Designing a minibinder against lactoylglutathione lyase

The target was lactoylglutathione lyase from Alphaproteobacteria, or possibly one domain of it. Its site spanned a helix bearing Glu23 and Arg24, a loop from Asn27 to Pro32, and strands bearing Arg45, Tyr48 and Arg54.

Target sequence: MTPSLHHIAVWVSDLDAAADFWERHFNAIVGPRYDSKRQPGFASRFAYFGQSFRIELMARPGLEPGPDHHLGWTHVALSMGATGAVDAAAERFAALGLLLEGPRRTGDGHYEAVVSGPDGVRIELTV

Starting binder, 66 residues: PSPAEREAMVEAGLATIAAMPDELHQGEQFPADIQSVRNRTNLNDAEKERLVAQIKKKRDEVEAAQ

Predicted structure:
Amino acid sequence: MTPSLHHIAVWVSDLDAAADFWERHFNAIVGPRYDSKRQPGFASRFAYFGQSFRIELMARPGLEPGPDHHLGWTHVALSMGATGAVDAAAERFAALGLLLEGPRRTGDGHYEAVVSGPDGVRIELTV
Amino acid sequence: PSPAEREAMVEAGLATIAAMPDELHQGEQFPADIQSVRNRTNLNDAEKERLVAQIKKKRDEVEAAQ
């Protein structure tokens, strides 16, 4: 049996601001705050993207920003459906000062831009 | 966003709400947060209320099936 992706999860410093980001920029439908009984101070909210996937947004006290350039997960990549949609999103993020790279065609034939999300998470926008 | 872009956002949102699980979180909360929809700044009031109406409709259908 080959597993399928159910969700990804990300630590954020401000749960509501992160939910607003995904809702505003990527048209997520967001869920309510869930407070863990087992971990006092841990809270989460889900961001839903059609039938495709969910993002679990998580927060708790005492988290520190991570270093630049670490081993492990680097980014999430989102299909925007068309080059025009990548361009439009890149332009919007550039106006906010959050465009990190591109848009550009890569040497391997992909079309992509990279933007900064909550707490510096890297988001690749592709076709 | 343009009027066409907002309409596409509403249609995608309606599809997302329809695809959400029927379960009630902790027995009392529906997975979609109505207040978050009402707080959106990139849709007008009528567009937001279309999404809210779908959330309420889905909630009512789930509750009636219990």
């Amino acid at each position: 049996m080959t597993p399928s992706l159910h969700h990804i999860a990300v630590w954020v410093s401000d749960l509501d601001a992160a939910a607003d980001f995904w809702e505003r920029h990527f048209n997520a439908i967001v869920g309510p705050r869930y407070d863990s009984k087992r971990q006092p101070g841990f809270a989460s909210r889900f961001a839903y993207f059609g039938q495709s996937f969910r993002i679990e947004l998580m927060a708790r006290p005492g988290l520190e920003p991570g270093p630049d350039h670490h081993l492990g997960w680097t980014h999430v990549a989102l299909s925007m459906g068309a080059t025009g949609a990548v361009d439009a999103a890149a332009e919007r993020f550039a106006a906010l000062g959050l465009l990190l790279e591109g848009p550009r065609r890569t040497g391997d034939g992909h079309y992509e831009a990279v933007v900064s999300g909550p707490d510096g998470v890297r988001i690749e926008l592709t076709v | 966003p343009s009027p066409a872009e907002r309409e596409a956002m509403v249609e995608a949102g309606l599809a997302t709400i329809a695809a959400m699980p029927d379960e009630l979180h902790q027995g009392e909360q529906f997975p979609a947060d109505i207040q978050s929809v009402r707080n959106r700044t990139n849709l007008n009031d009528a567009e937001k209320e279309r999404l809210v109406a779908q959330i309420k409709k889905k909630r009512d259908e789930v509750e009636a099936a219990q």

Every structure and binding outcome here was computed, not measured. Each round mutated the baseline, the best binder so far, and was judged against it.

Round 1 changed glycine 13 to serine in the binder's first helix. The predicted interaction was greatly weakened. Gly13 had grazed target Asn27 and Ile29, and the variant had no reliable pose. Space there may have been tight, at least with these neighbours.

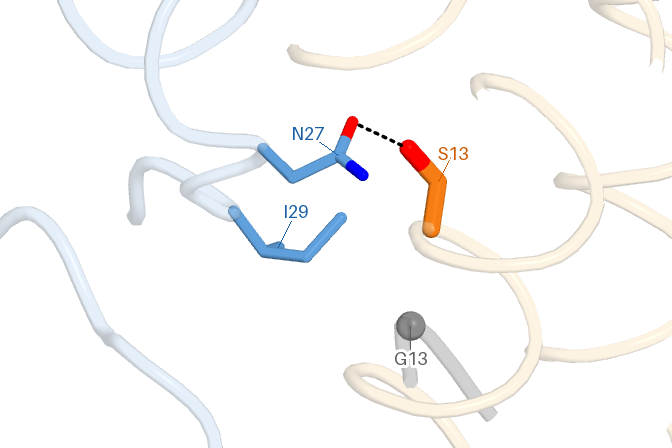
Glycine 13 to serine near Asn27 and Ile29, with old side chains gray, new ones orange and target residues blue. Throughout, dashed lines are the polar contacts of just the one model drawn; the text follows the consensus of the predictions, so the two can differ.

Round 2 changed methionine 9 to lysine and alanine 19 to serine. Predicted affinity trailed the baseline's by far. These first-helix residues had rested on target Asn27 and Gln51, respectively. With no credible complex, neither mutation could be singled out.

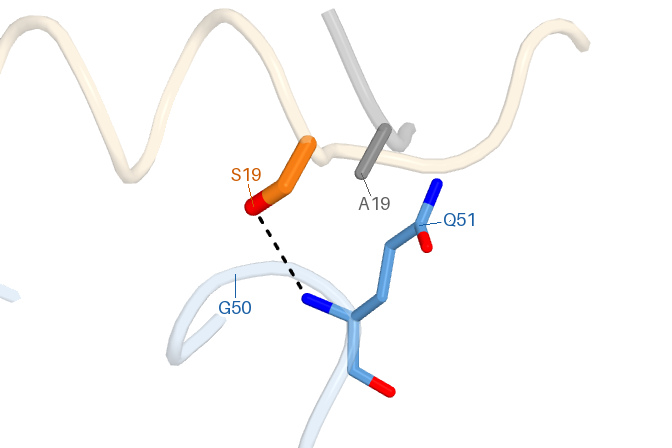
Alanine 19 to serine near target Gly50 and Gln51.

Round 3 changed aspartate 33 to leucine in the second helix. The mutation greatly boosted predicted affinity and entered the baseline. Asp33 had formed a salt bridge with target Arg45 and a backbone hydrogen bond with Val30, whereas leucine only brushed Gly31 and Pro32. However, binder Pro21 now met target Tyr48, and binder Ala32 met target Pro32, suggesting that the binder had settled into better nonpolar packing.

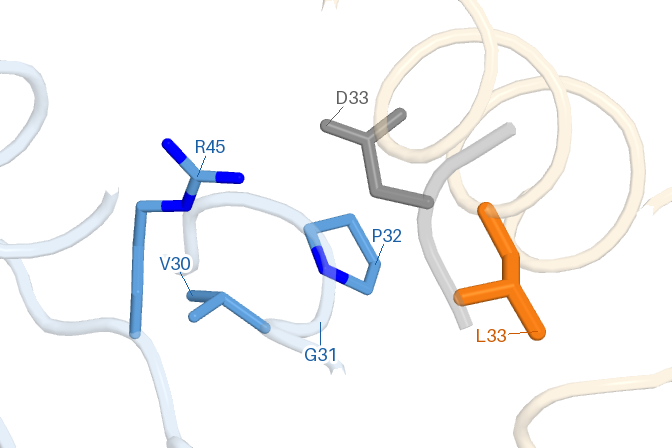
Aspartate 33 to leucine near target Val30, Gly31, Pro32 and Arg45.

Round 4 changed threonine 16 to isoleucine and leucine 24 to lysine. The modelled association was far weaker than the baseline's. Thr16, in the first helix, had nestled against target Ile29 and Tyr48 and hydrogen-bonded to the Gly50 backbone, while the loop residue Leu24 had leaned on Tyr48. No dependable pose emerged, perhaps through loss of the hydroxyl, the nonpolar contact or both.

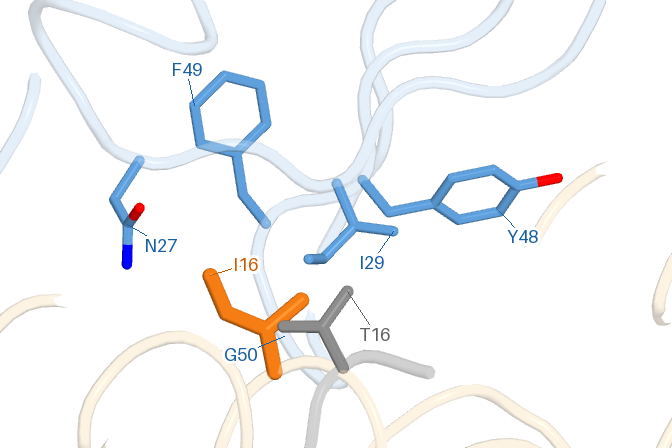
Threonine 16 to isoleucine near target Ile29, Tyr48 and Gly50.

Round 5 changed methionine 9 to arginine and asparagine 42 to aspartate. The variant was predicted to bind much less strongly. Arg9 still touched target Asn27 but lacked the earlier backbone hydrogen bond. The loop residues Asn42 and Arg40 had both bonded to the target Glu23 backbone, and both bonds vanished, which may have loosened this edge.

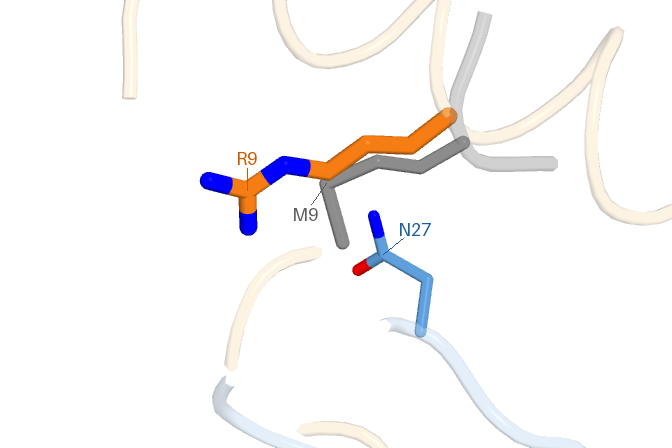
Methionine 9 to arginine near target Asn27.

Round 6 combined glycine 13 to serine with asparagine 42 to aspartate. The computed interaction was sharply weakened. No trustworthy pose remained to show what became of their contacts with the target's loop and helix.

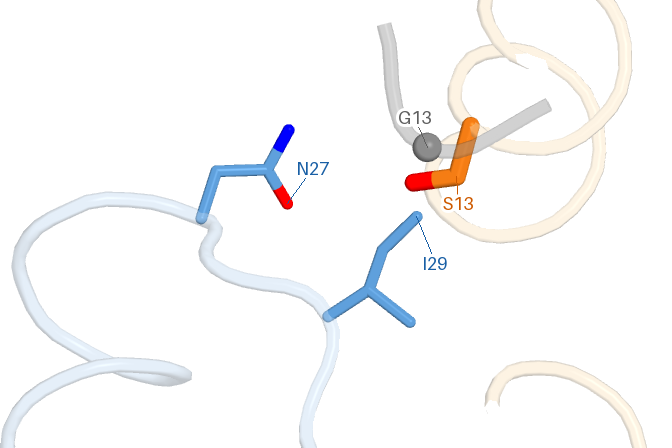
Glycine 13 to serine near target Asn27 and Ile29.

Round 7 changed serine 36 to threonine, in the second helix, and asparagine 42 to aspartate. Predicted affinity fell far below the baseline's. Position 36 exchanged a hydrogen bond to target Arg45 for packing on Val30. Asp42 hardly reached the target, and binder Arg40 and Thr41 lost hydrogen bonds, again suggesting a loosened loop.

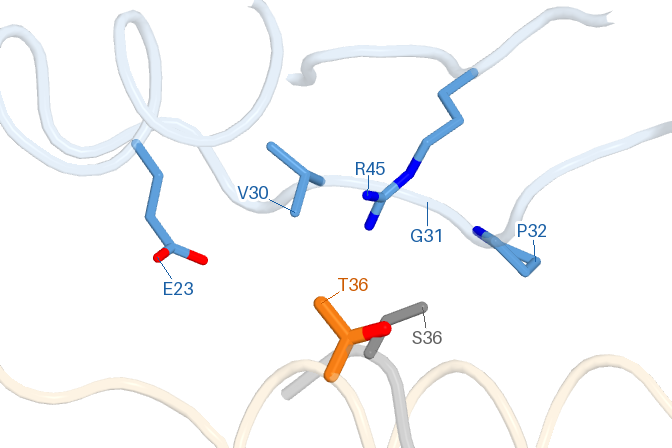
Serine 36 to threonine near target Val30 and Arg45.

Round 8 changed methionine 9 to arginine, glycine 13 to serine and phenylalanine 30 to alanine. The mutations roughly spared predicted affinity, and the baseline stayed. Arg9 kept methionine's contacts with target Asn27, Ser13 added a hydrogen bond to it, and position 30 had no lasting contact in either form. Serine could evidently fit at 13 in some settings.

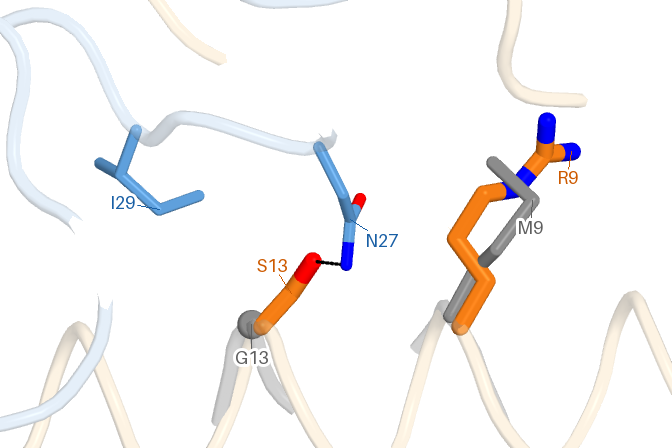
Methionine 9 to arginine and glycine 13 to serine near target Asn27 and Ile29.

Round 9 changed threonine 16 to tyrosine and arginine 40 to tyrosine. The modelled association was far weaker. Thr16 had bonded to the target backbone at Gly50, and Arg40 at Glu23 and Ala28. The variant found no reliable pose, and bulky rings may have suited one or both sites poorly.

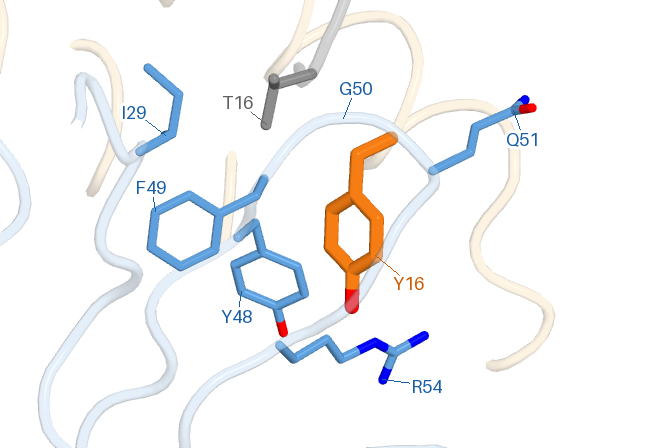
Threonine 16 to tyrosine, laid onto the earlier pose, near target Ile29, Tyr48 and Gly50.

Round 10 changed glycine 13 to aspartate, alanine 32 to serine and serine 36 to valine. The variant was expected to bind much less strongly. It put a charge near target Ile29, a polar group by Pro32, and removed the hydroxyl that had bonded to Arg45. Without a convincing pose, the cause stayed open.

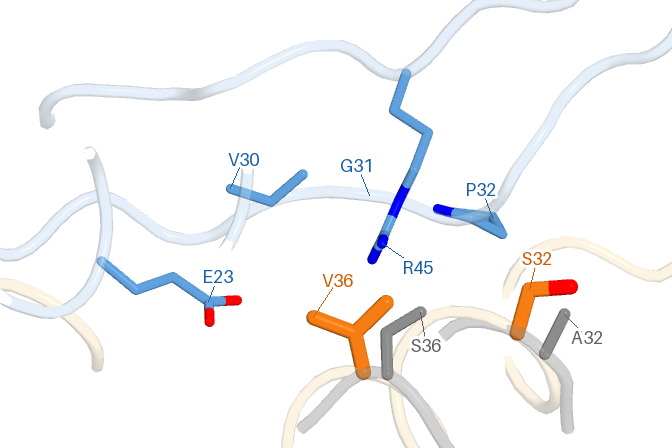
Serine 36 to valine and alanine 32 to serine, laid onto the earlier pose, near target Pro32 and Arg45.

Round 11 changed leucine 24 to methionine, alanine 32 to glutamate and asparagine 42 to aspartate. The predicted interaction was greatly weakened. Position 24 moved from target Tyr48 to Phe46, while Glu32 still lay on Pro32. Asp42 made only faint contact, and binder Arg40 and Thr41 again lost hydrogen bonds, so several losses may have added up.

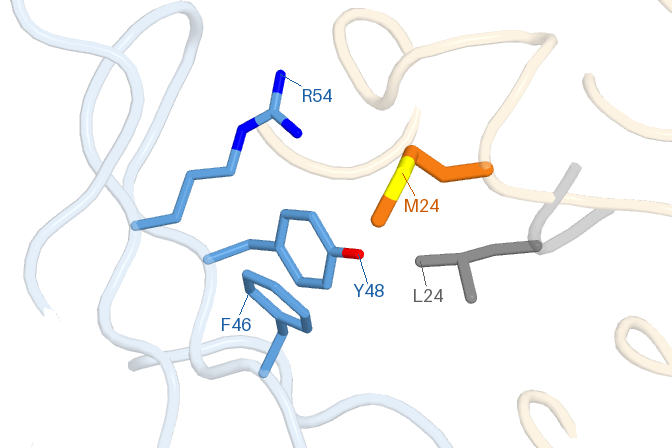
Leucine 24 to methionine near target Phe46 and Tyr48, with the old binder laid onto the new pose.

Round 12 changed serine 36 to threonine and valine 37 to isoleucine. Predicted affinity exceeded the baseline's, and both were kept. Thr36 hydrogen-bonded to the target Val30 backbone instead of Arg45, and Ile37 reached target Ile29, where valine had made no steady contact. Binder Arg40 traded its backbone bond to target Glu23 for a salt bridge. Fuller nonpolar packing plausibly helped, though neither mutation was tested alone.

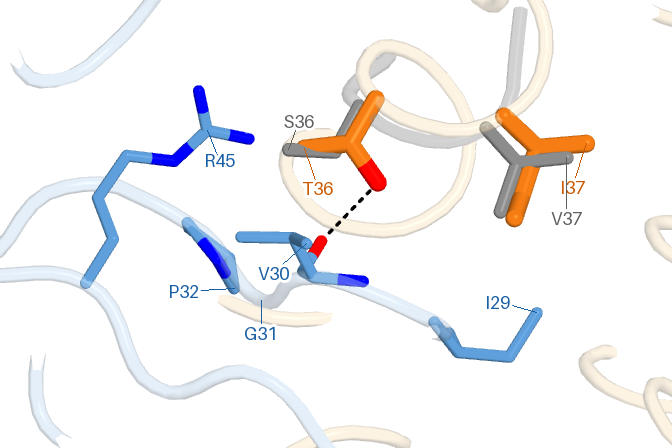
Serine 36 to threonine and valine 37 to isoleucine near target Ile29, Val30 and Arg45.

Round 13 changed methionine 9 to arginine, histidine 25 to phenylalanine and asparagine 42 to aspartate. The mutations boosted predicted affinity, and all were carried forward. Arg9 hydrogen-bonded to target Asn27 and the Glu23 backbone, while loop position 25 still had no steady contact. Asp42 lay against target Arg24 but near the like-charged Glu23, and binder Thr36 and Thr41 each lost a hydrogen bond. The contacts did not fully explain the gain. Arg9 with Asp42 had fared badly in round 5, so Phe25 or the round 12 mutations probably mattered.

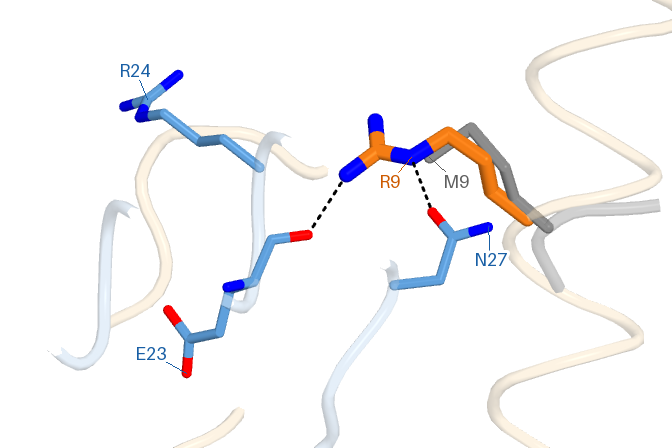
Methionine 9 to arginine near target Glu23, Arg24 and Asn27.

Round 14 changed leucine 24 to valine, alanine 32 to valine and threonine 41 to glutamate. The modelled association was far weaker. Val32 still met target Pro32, and Glu41 turned a hydrogen bond with target Arg24 into a salt bridge. But the shorter Val24 only skimmed Tyr48, and binder Arg9 lost its bond to Asn27, losses that may have outweighed the new charge pair.

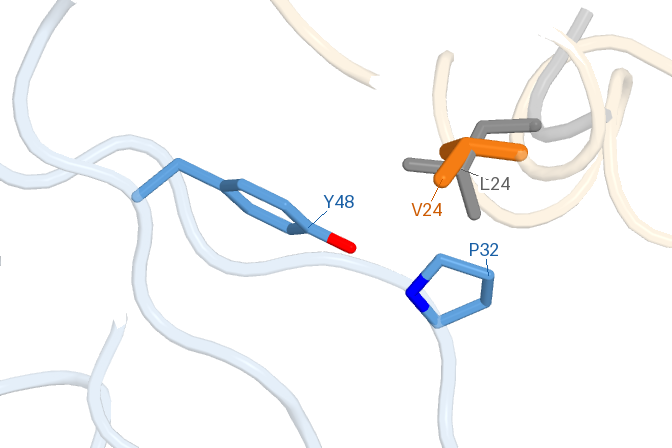
Leucine 24 to valine near target Pro32 and Tyr48.

Round 15 changed methionine 20 to tyrosine and leucine 24 to glycine, both in a loop. The variant was predicted to bind less strongly. Tyr20 kept methionine's contact with target Tyr48 but not Ile29, and Gly24 lost Tyr48. Binder Arg9 shifted from target Asn27 toward the like-charged Arg24. Thinner nonpolar cover was a likely contributor.

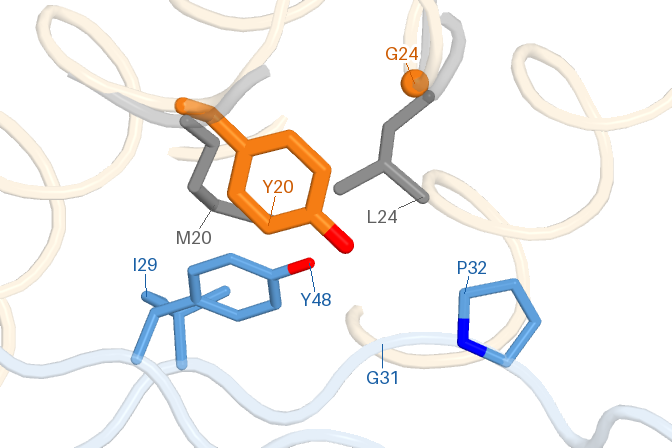
Methionine 20 to tyrosine and leucine 24 to glycine near target Ile29 and Tyr48.

Round 16 changed isoleucine 17 to methionine, alanine 19 to leucine and methionine 20 to lysine. The computed interaction was severely weakened. Ile17 and Met20 had covered target Ile29, and Ala19 had touched Gln51. No reliable pose formed, and a charge on this nonpolar patch was one possible cause.

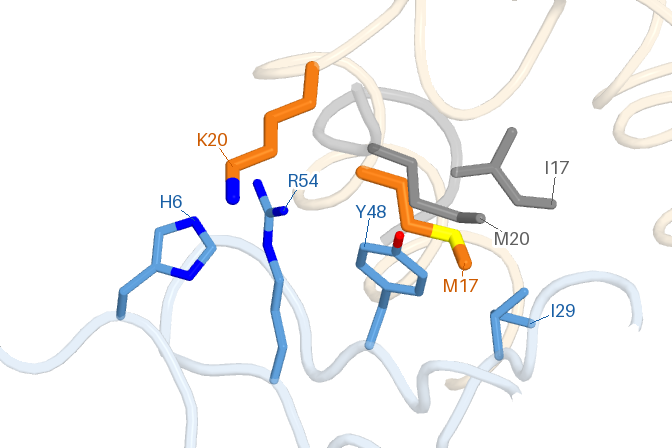
Methionine 20 to lysine and isoleucine 17 to methionine, laid onto the earlier pose, near target Ile29 and Tyr48.

Round 17 changed proline 21 to isoleucine and alanine 32 to isoleucine. Predicted affinity trailed the baseline's by far. Ile32 stayed on target Pro32, but Ile21 scarcely touched Tyr48 and Arg54, where proline had packed, and binder Arg9 lost its bond to Asn27. Proline's rigid ring may have held the loop in place.

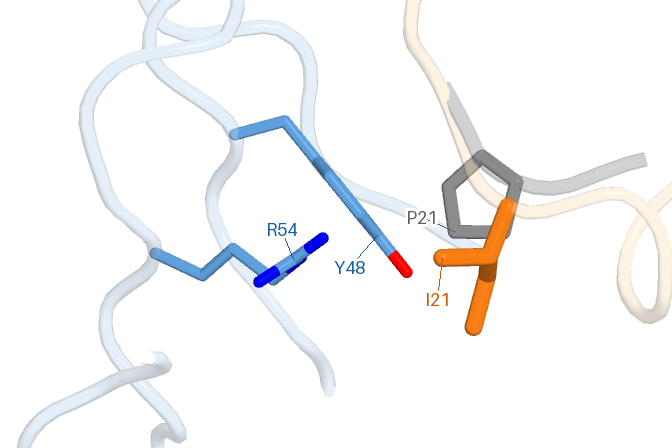
Proline 21 to isoleucine near target Tyr48 and Arg54.

The best design came from round 13 and carried Arg9, Phe25, Leu33, Thr36, Ile37 and Asp42. It was predicted to bind far better than the start, with a confidently modelled interface.

Final binder: PSPAEREARVEAGLATIAAMPDELFQGEQFPALIQTIRNRTDLNDAEKERLVAQIKKKRDEVEAAQ

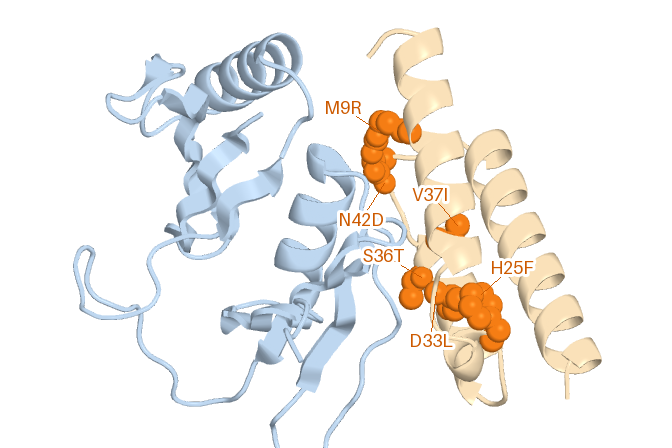
The final complex, with the target pale blue, the binder pale orange and changed side chains as orange spheres.

Overall, the predictions favored nonpolar cover for target Ile29 and Tyr48, supplied by binder Ile17, Met20, Pro21, Leu24 and Ile37, with Thr16 adding a hydroxyl for the Gly50 backbone. They favored alanine at 19 and 32, against target Gln51 and Pro32, and leucine over aspartate at 33, the only gain traced to one mutation. At the polar edge, binder Arg9, Arg40 and Thr41 supplied hydrogen bonds or a salt bridge to target Asn27, Glu23 and Arg24.

The predictions disfavored variants that replaced Thr16, Pro21 or Leu24, or put charge on the nonpolar patch, although these always carried several mutations. Glycine was the safer choice at 13, and Asp42 succeeded in only one setting. A salt bridge alone did not guarantee better predicted binding.